Researcher: The binder covers a mostly helical surface, with adjoining loops, on an XRE family transcriptional regulator from Flavobacteriales.

The target sequence is MERIKINIEKLKKETHSANDYLDEKYGKQGTAEREEFTKKALAFYYGELIKEKRKEKNLTQQQLADQIGKERAYIAKIEQGKTDLQISNFVQIINALGLTLQIA

Our starting 83-residue minibinder is NFVVVNDGNYVYVVVVVDDDDDDGDYRIIIVTIDVSSISESELRILLAQLAYDMKLHGIPPVIAKAIISLAYRSYLKYKRRLQ

In silico complex, binder last:
Amino acid sequence: MERIKINIEKLKKETHSANDYLDEKYGKQGTAEREEFTKKALAFYYGELIKEKRKEKNLTQQQLADQIGKERAYIAKIEQGKTDLQISNFVQIINALGLTLQIA
Amino acid sequence: NFVVVNDGNYVYVVVVVDDDDDDGDYRIIIVTIDVSSISESELRILLAQLAYDMKLHGIPPVIAKAIISLAYRSYLKYKRRLQ
Repeated sequence: MERIKINIEKLKKETHSANDYLDEKYGKQGTAEREEFTKKALAFYYGELIKEKRKEKNLTQQQLADQIGKERAYIAKIEQGKTDLQISNFVQIINALGLTLQIA
Repeated sequence: NFVVVNDGNYVYVVVVVDDDDDDGDYRIIIVTIDVSSISESELRILLAQLAYDMKLHGIPPVIAKAIISLAYRSYLKYKRRLQ
């Protein structure tokens, strides 16, 4: 569906900036409401990334859990974005998947 | 169900928004990202927020990832042009 050509000037008049859209729905940057949304969004994002990398390594959730000394249910919650992921646990998971943390 | 258009300084992202109507209808909203004024780390956070918003509106994760990937690749093309 990337082939649809749209009148750019009309599109600009009928669209919203992504930040304004999110501000209206989830609160402005810096508010507690927006920070809570951002935490949930990042938890979901990193959970999906962990699932993808686990599958690329042909690991089950149980096998990944065993490698870091956790239960399978813990891995399942992380992959669904349903728990606060402490940085130490995050580092353990990404190391088990052969990933490195980069701060840019 | 998604379109990413690069117009020099802007990336357009399709966001599906559930309508408040009782019928459960939804509508498509297109949002813009001004790539000239955003860092890569700010973009990653913004895209994660948009992906989560799409998930909350029932967009399959594979489609949301495709939209986000196209937006990110458009940003990289823009940055390469600036060098």

Modeller: All the structures and binding changes here are computed, not measured. Each mutant alters the binder and is compared with the incumbent, the best design so far.

Researcher: Take N1S/D53L/K65R. Binder N1 has no steady contact, helix 1's D53 bonds with target Y21, K25 and Y26, and K65 pairs with target E48 and E52. Is stronger engagement predicted?

Modeller: No, about the same, so the incumbent stays. L53 loses the polar bonds but still rests against both tyrosines, which may compensate. R65 keeps only the E52 salt bridge.

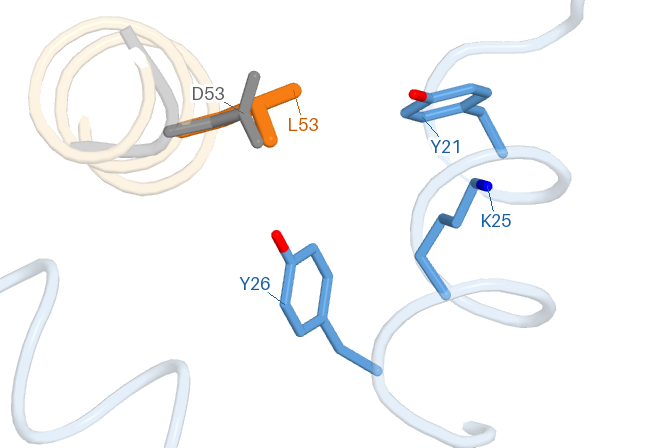
D53L beside target Y21, K25 and Y26, with the old side chain gray, the new one orange and target residues blue. These views use one predicted model apiece and draw its polar contacts as dashes; some don't hold up in repeat predictions, and the text doesn't count them.

Researcher: In helix 1, Q49 contacts target L22, R34 and F37, while Y52 lies against target F37, K40, A41 and F44. Does Q49E/Y52E improve predicted binding, or is it a liability?

Modeller: It's a severe liability, with no reliable pose. A charge replacing the ring on that largely hydrophobic patch is a plausible cause, though both mutations arrive together.

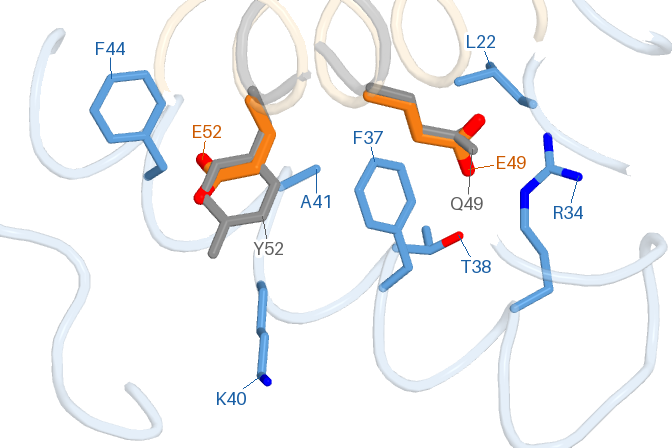
Q49E/Y52E laid onto the earlier pose, with target L22, R34, F37, T38, K40, A41 and F44.

Researcher: Suppose I30A/A51G were present. Strand 3's I30 touches target L11 and T15, and A51 grazes target F44. Would we expect a poorer binder?

Modeller: No, about as good as before. A30 retains both contacts and the backbone hydrogen bond to target H16, so bulk seems unnecessary there. G51 loses a marginal contact.

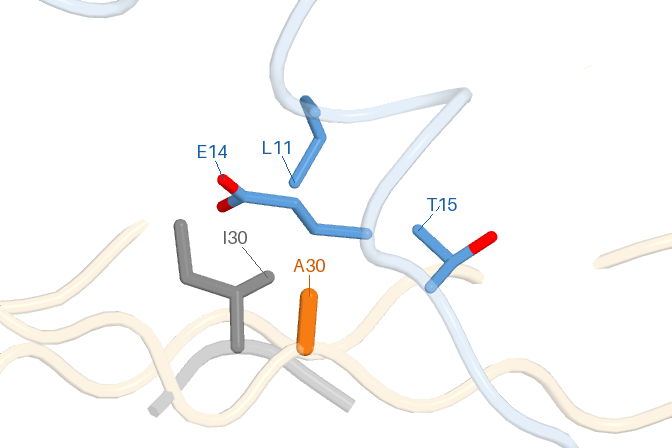
I30A with target L11, E14 and T15.

Researcher: Strand 1's V3 brushes target I6. Strand 3's T32 rests on target T15 and pairs backbones with H16 and A18. True or false: V3A/T32N is predicted to bind less tightly.

Modeller: False; it binds more tightly in the model and becomes the incumbent. A3 settles against I6, while N32 adds hydrogen bonds to T15 and the H16 backbone. A short amide plausibly suits this loop, but either mutation could contribute.

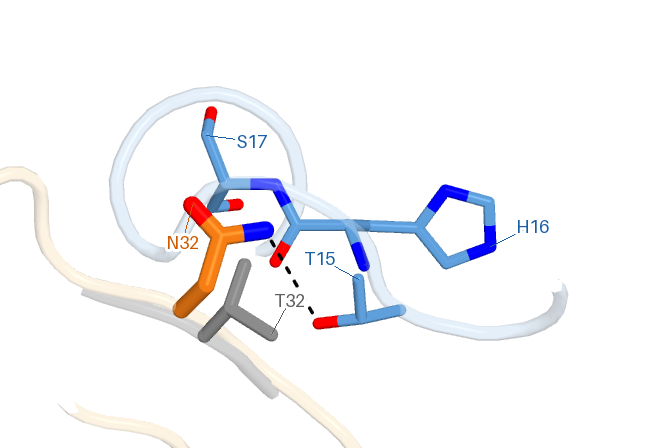
T32N with target T15, H16 and S17.

Researcher: Binder L46 touches target A18, D53 holds target Y21, K25 and Y26, and L70 has no steady partner. Does L46V/D53P/L70A reduce predicted affinity?

Modeller: Yes, sharply. V46 hardly reaches A18, and P53 touches target Y26 and F37 without polar bonds. Since D53L lost those bonds harmlessly, proline distorting the helix or the other two mutations are likelier explanations.

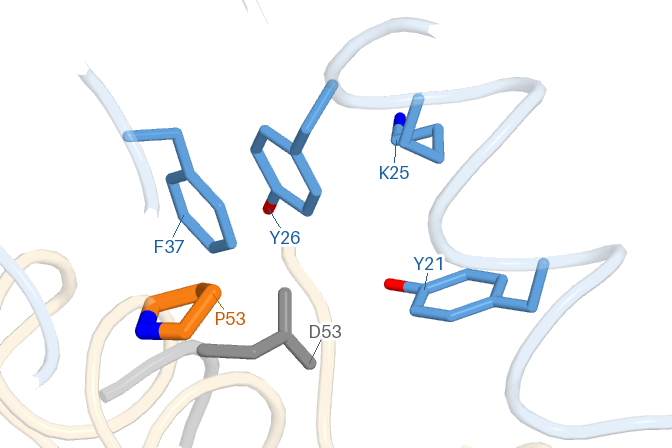
D53P with target Y21, K25, Y26 and F37.

Researcher: Y52 covers the patch around target F37, and H57 hydrogen-bonds to target K25. Will Y52L/H57N engage more strongly in the model?

Modeller: No, about as strongly. L52 keeps F37, K40 and A41 but loses F44, and N57 only skims K25 and Y21. Leucine apparently supplies enough hydrophobic surface here.

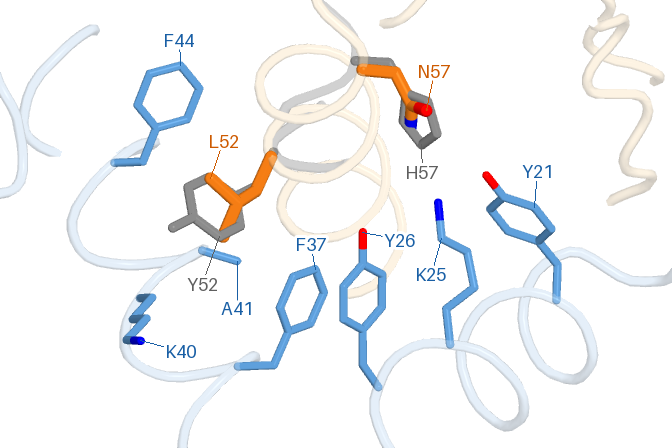
Y52L/H57N with target Y21, K25, Y26, F37, K40, A41 and F44.

Researcher: In strand 1, A3 meets target I6 and V4 grazes target R3. Is A3Y/V4Q a predicted improvement or a liability?

Modeller: Neither; it's neutral. Y3 still meets I6, and Q4 has no steady partner. This edge seems tolerant of side-chain size.

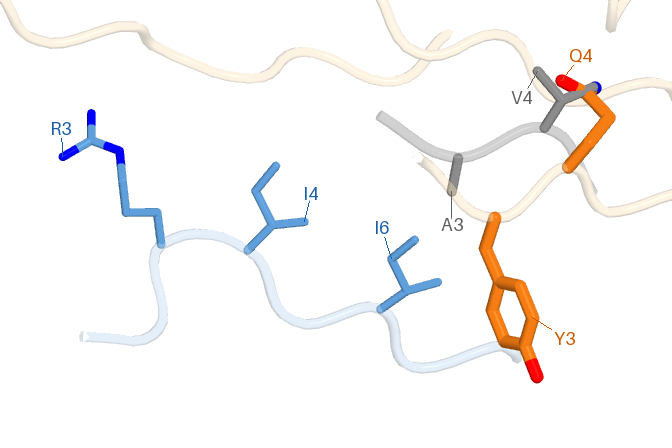
A3Y/V4Q with target R3, I4 and I6.

Researcher: Suppose we had N32Q/R44L. N32 bonds with the target's T15 loop, and R44 brushes target Y45. Would predicted binding be poorer?

Modeller: Yes, poorer. Q32 keeps only the backbone pairing with target H16 and A18, and L44 has no steady contact. The extra methylene may carry the amide past its partners.

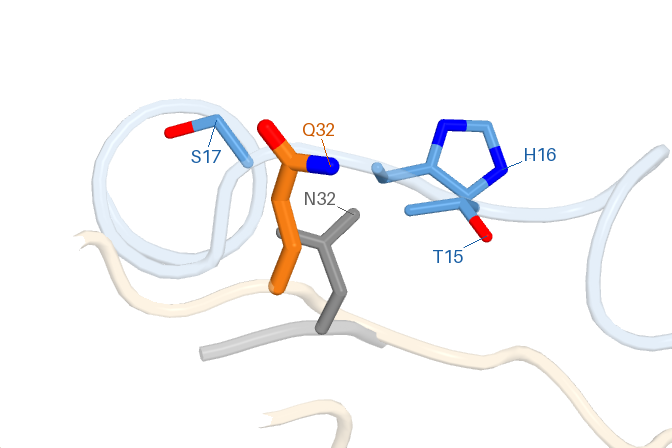
N32Q with target T15, H16 and S17.

Researcher: N32R/Y52R changes the binder's contacts with both the target's T15 loop and its F37 patch. True or false: modelled binding is less tight.

Modeller: True, far less tight, and no trustworthy pose emerges. Long, charged arginine may suit neither site, but their effects can't be separated.

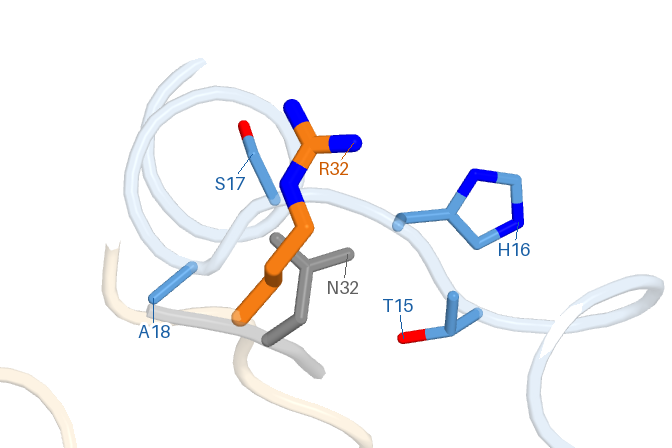
N32R laid onto the earlier pose, with target T15, H16, S17 and A18.

Researcher: Strand 3's I29 leans on target Y21, and N32 bonds to target T15. Does I29D/N32L lower computed affinity?

Modeller: Yes, it seems to decrease. D29 still touches Y21, but L32 retains only backbone pairing, and binder I30 loses its bond to target H16. Leucine cannot replace the amide's hydrogen bonds, and aspartate may suit the ring poorly.

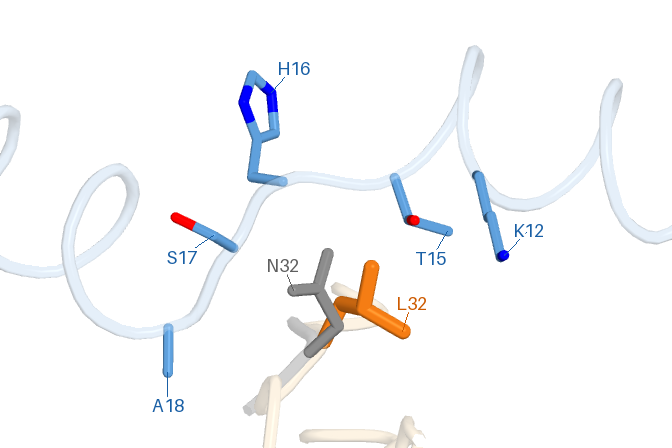
N32L with target K12, T15, H16, S17 and A18.

Researcher: Y52 sits on the target's F37 patch, and L56 against target Y26. Should we expect Y52Q/L56Y to engage more strongly?

Modeller: No, much less strongly. The pose shifts, Q52 merely grazes target F44, and Y56 finds no steady partner. Even an uncharged polar residue may be inadequate at 52, though Y56 could share responsibility.

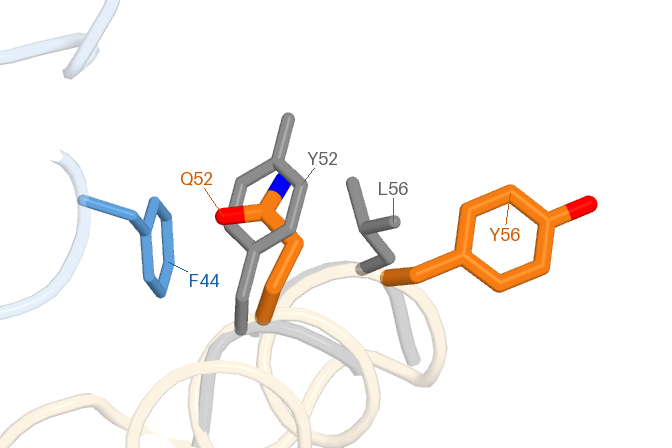
Y52Q/L56Y, the old binder laid onto the new pose, with target F44.

Researcher: Y52L/D53L replaces the ring on target F37 and F44 and the aspartate bonded to target Y21, K25 and Y26. Improvement or liability, by prediction?

Modeller: A liability, although each appeared in a neutral mutant. The F44 contact and the polar bonds go together, along with the packing of binder I29, L50 and L56 on target Y21, L22 and Y26, respectively. Perhaps the helix tolerates one loss but not both.

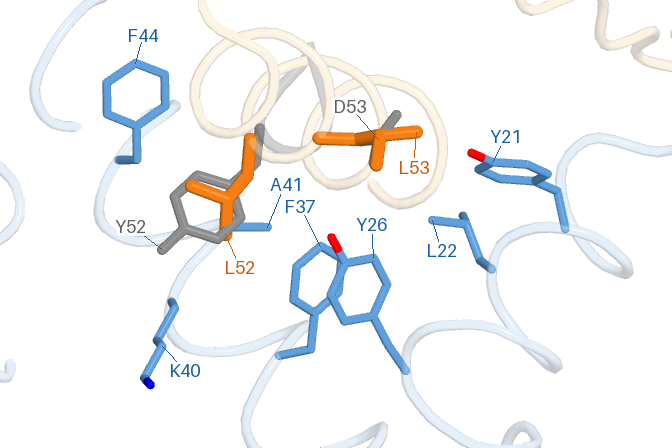
Y52L/D53L with target Y21, L22, Y26, F37, K40, A41 and F44.

Researcher: Suppose V4A/V31G were present. V4 brushes target R3, and strand 3's V31 nestles against target A18 and Y21. Is a poorer binder expected?

Modeller: Yes, a poorer one. A4 loses its contact, G31 leaves Y21, and binder I30 loses its bond to target H16. Glycine probably removes packing and loosens the strand, especially as V4Q lost the R3 contact without evident cost.

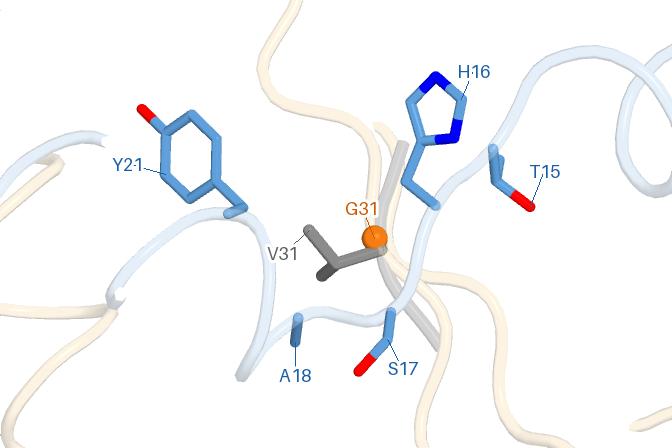
V31G with target T15, H16, S17, A18 and Y21.

Researcher: I30 touches target L11 and T15, and helix 1's K55 lies against target F44. True or false: I30A/K55F binds less tightly in the model.

Modeller: False; it is predicted to bind more tightly and becomes the incumbent. F55 and binder P61 both meet F44. A30 gives up L11, which binder V5 now touches, and N32 loses some loop contacts. Since I30A appeared in a neutral mutant, aromatic packing by F55 is the likelier source, though it isn't isolated.

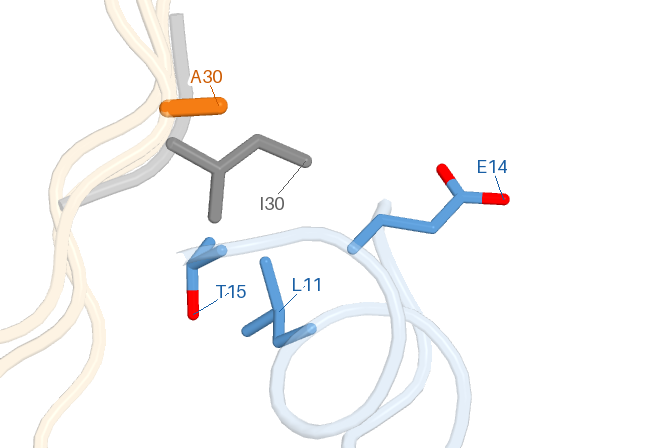
I30A with target L11, E14 and T15.

Researcher: N1 now contacts target E2 and I4. Q49 touches target L22, F37 and A41 and hydrogen-bonds to R34. Helix 2's A66 has no steady partner. Does N1S/Q49E/A66R reduce predicted affinity?

Modeller: No, it seems to increase, making this the incumbent. E49 forms a salt bridge with target R34 and a hydrogen bond to T38. S1 keeps I4, and R66 grazes target M1 and R3. Charge pairing may explain the gain, which also points toward Y52E as the problem in Q49E/Y52E.

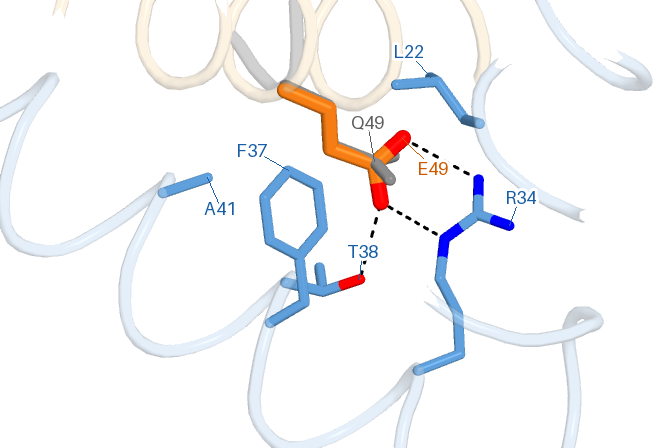
Q49E with target L22, R34, F37, T38 and A41.

Researcher: Y52 still covers the target's F37 patch, and helix 2's I63 touches target M1. Will Y52D/I63G strengthen modelled engagement?

Modeller: No, it weakens greatly. Neither new residue holds a contact, the pose moves, and binder V31 leaves target A18 and Y21. Aspartate probably cannot cover the hydrophobic patch, and glycine may destabilize helix 2.

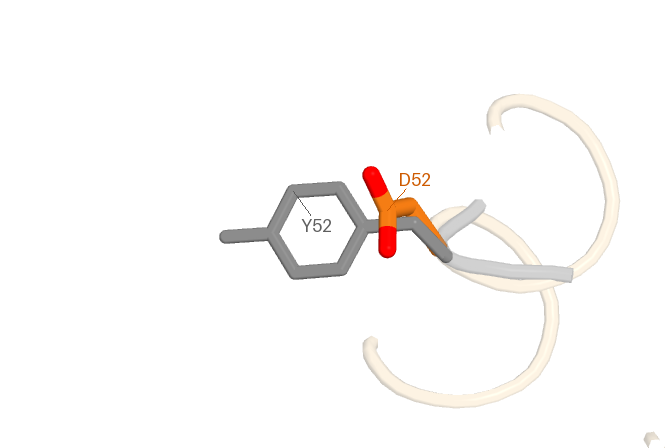
Y52D, the old binder laid onto the new pose, with no target residue close enough to draw.

Researcher: Which design comes out best?

Modeller: The one carrying N1S/V3A/I30A/T32N/Q49E/K55F/A66R, predicted to bind far better than the start, with a confidently modelled interface.

Its sequence is SFAVVNDGNYVYVVVVVDDDDDDGDYRIIAVNIDVSSISESELRILLAELAYDMFLHGIPPVIAKRIISLAYRSYLKYKRRLQ

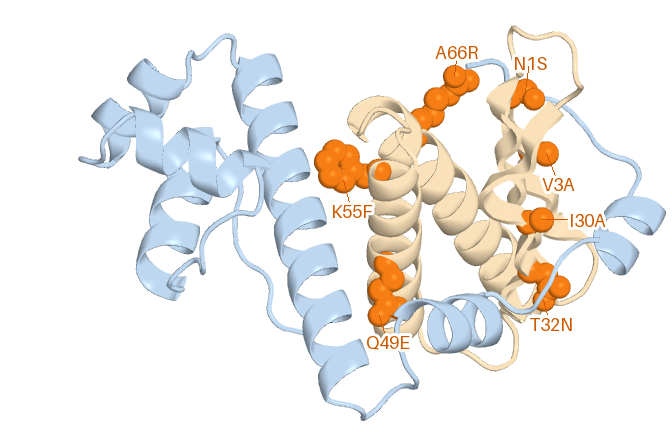
The final complex, target pale blue and binder pale orange, with side chains that differ from the start as orange spheres.

Researcher: What does this target want from a binder?

Modeller: The predictions favor a large hydrophobic side chain at binder position 52, preferably tyrosine, against target F37, K40, A41 and F44. Around it they favor phenylalanine at 55 beside target F44, glutamate at 49 opposite target R34, and aspartate at 53 by target Y21, K25 and Y26. Strand 3 should pair with the backbone of target H16 and A18, with valine at 31 and a short polar residue, preferably asparagine, at 32. Positions 3 and 30 tolerate different sizes.

They disfavor charged or polar residues at 52, leucines at both 52 and 53, proline at 53, glycine at 31, and long or purely hydrophobic side chains at 32. These preferences are inferences, since every mutant combines mutations.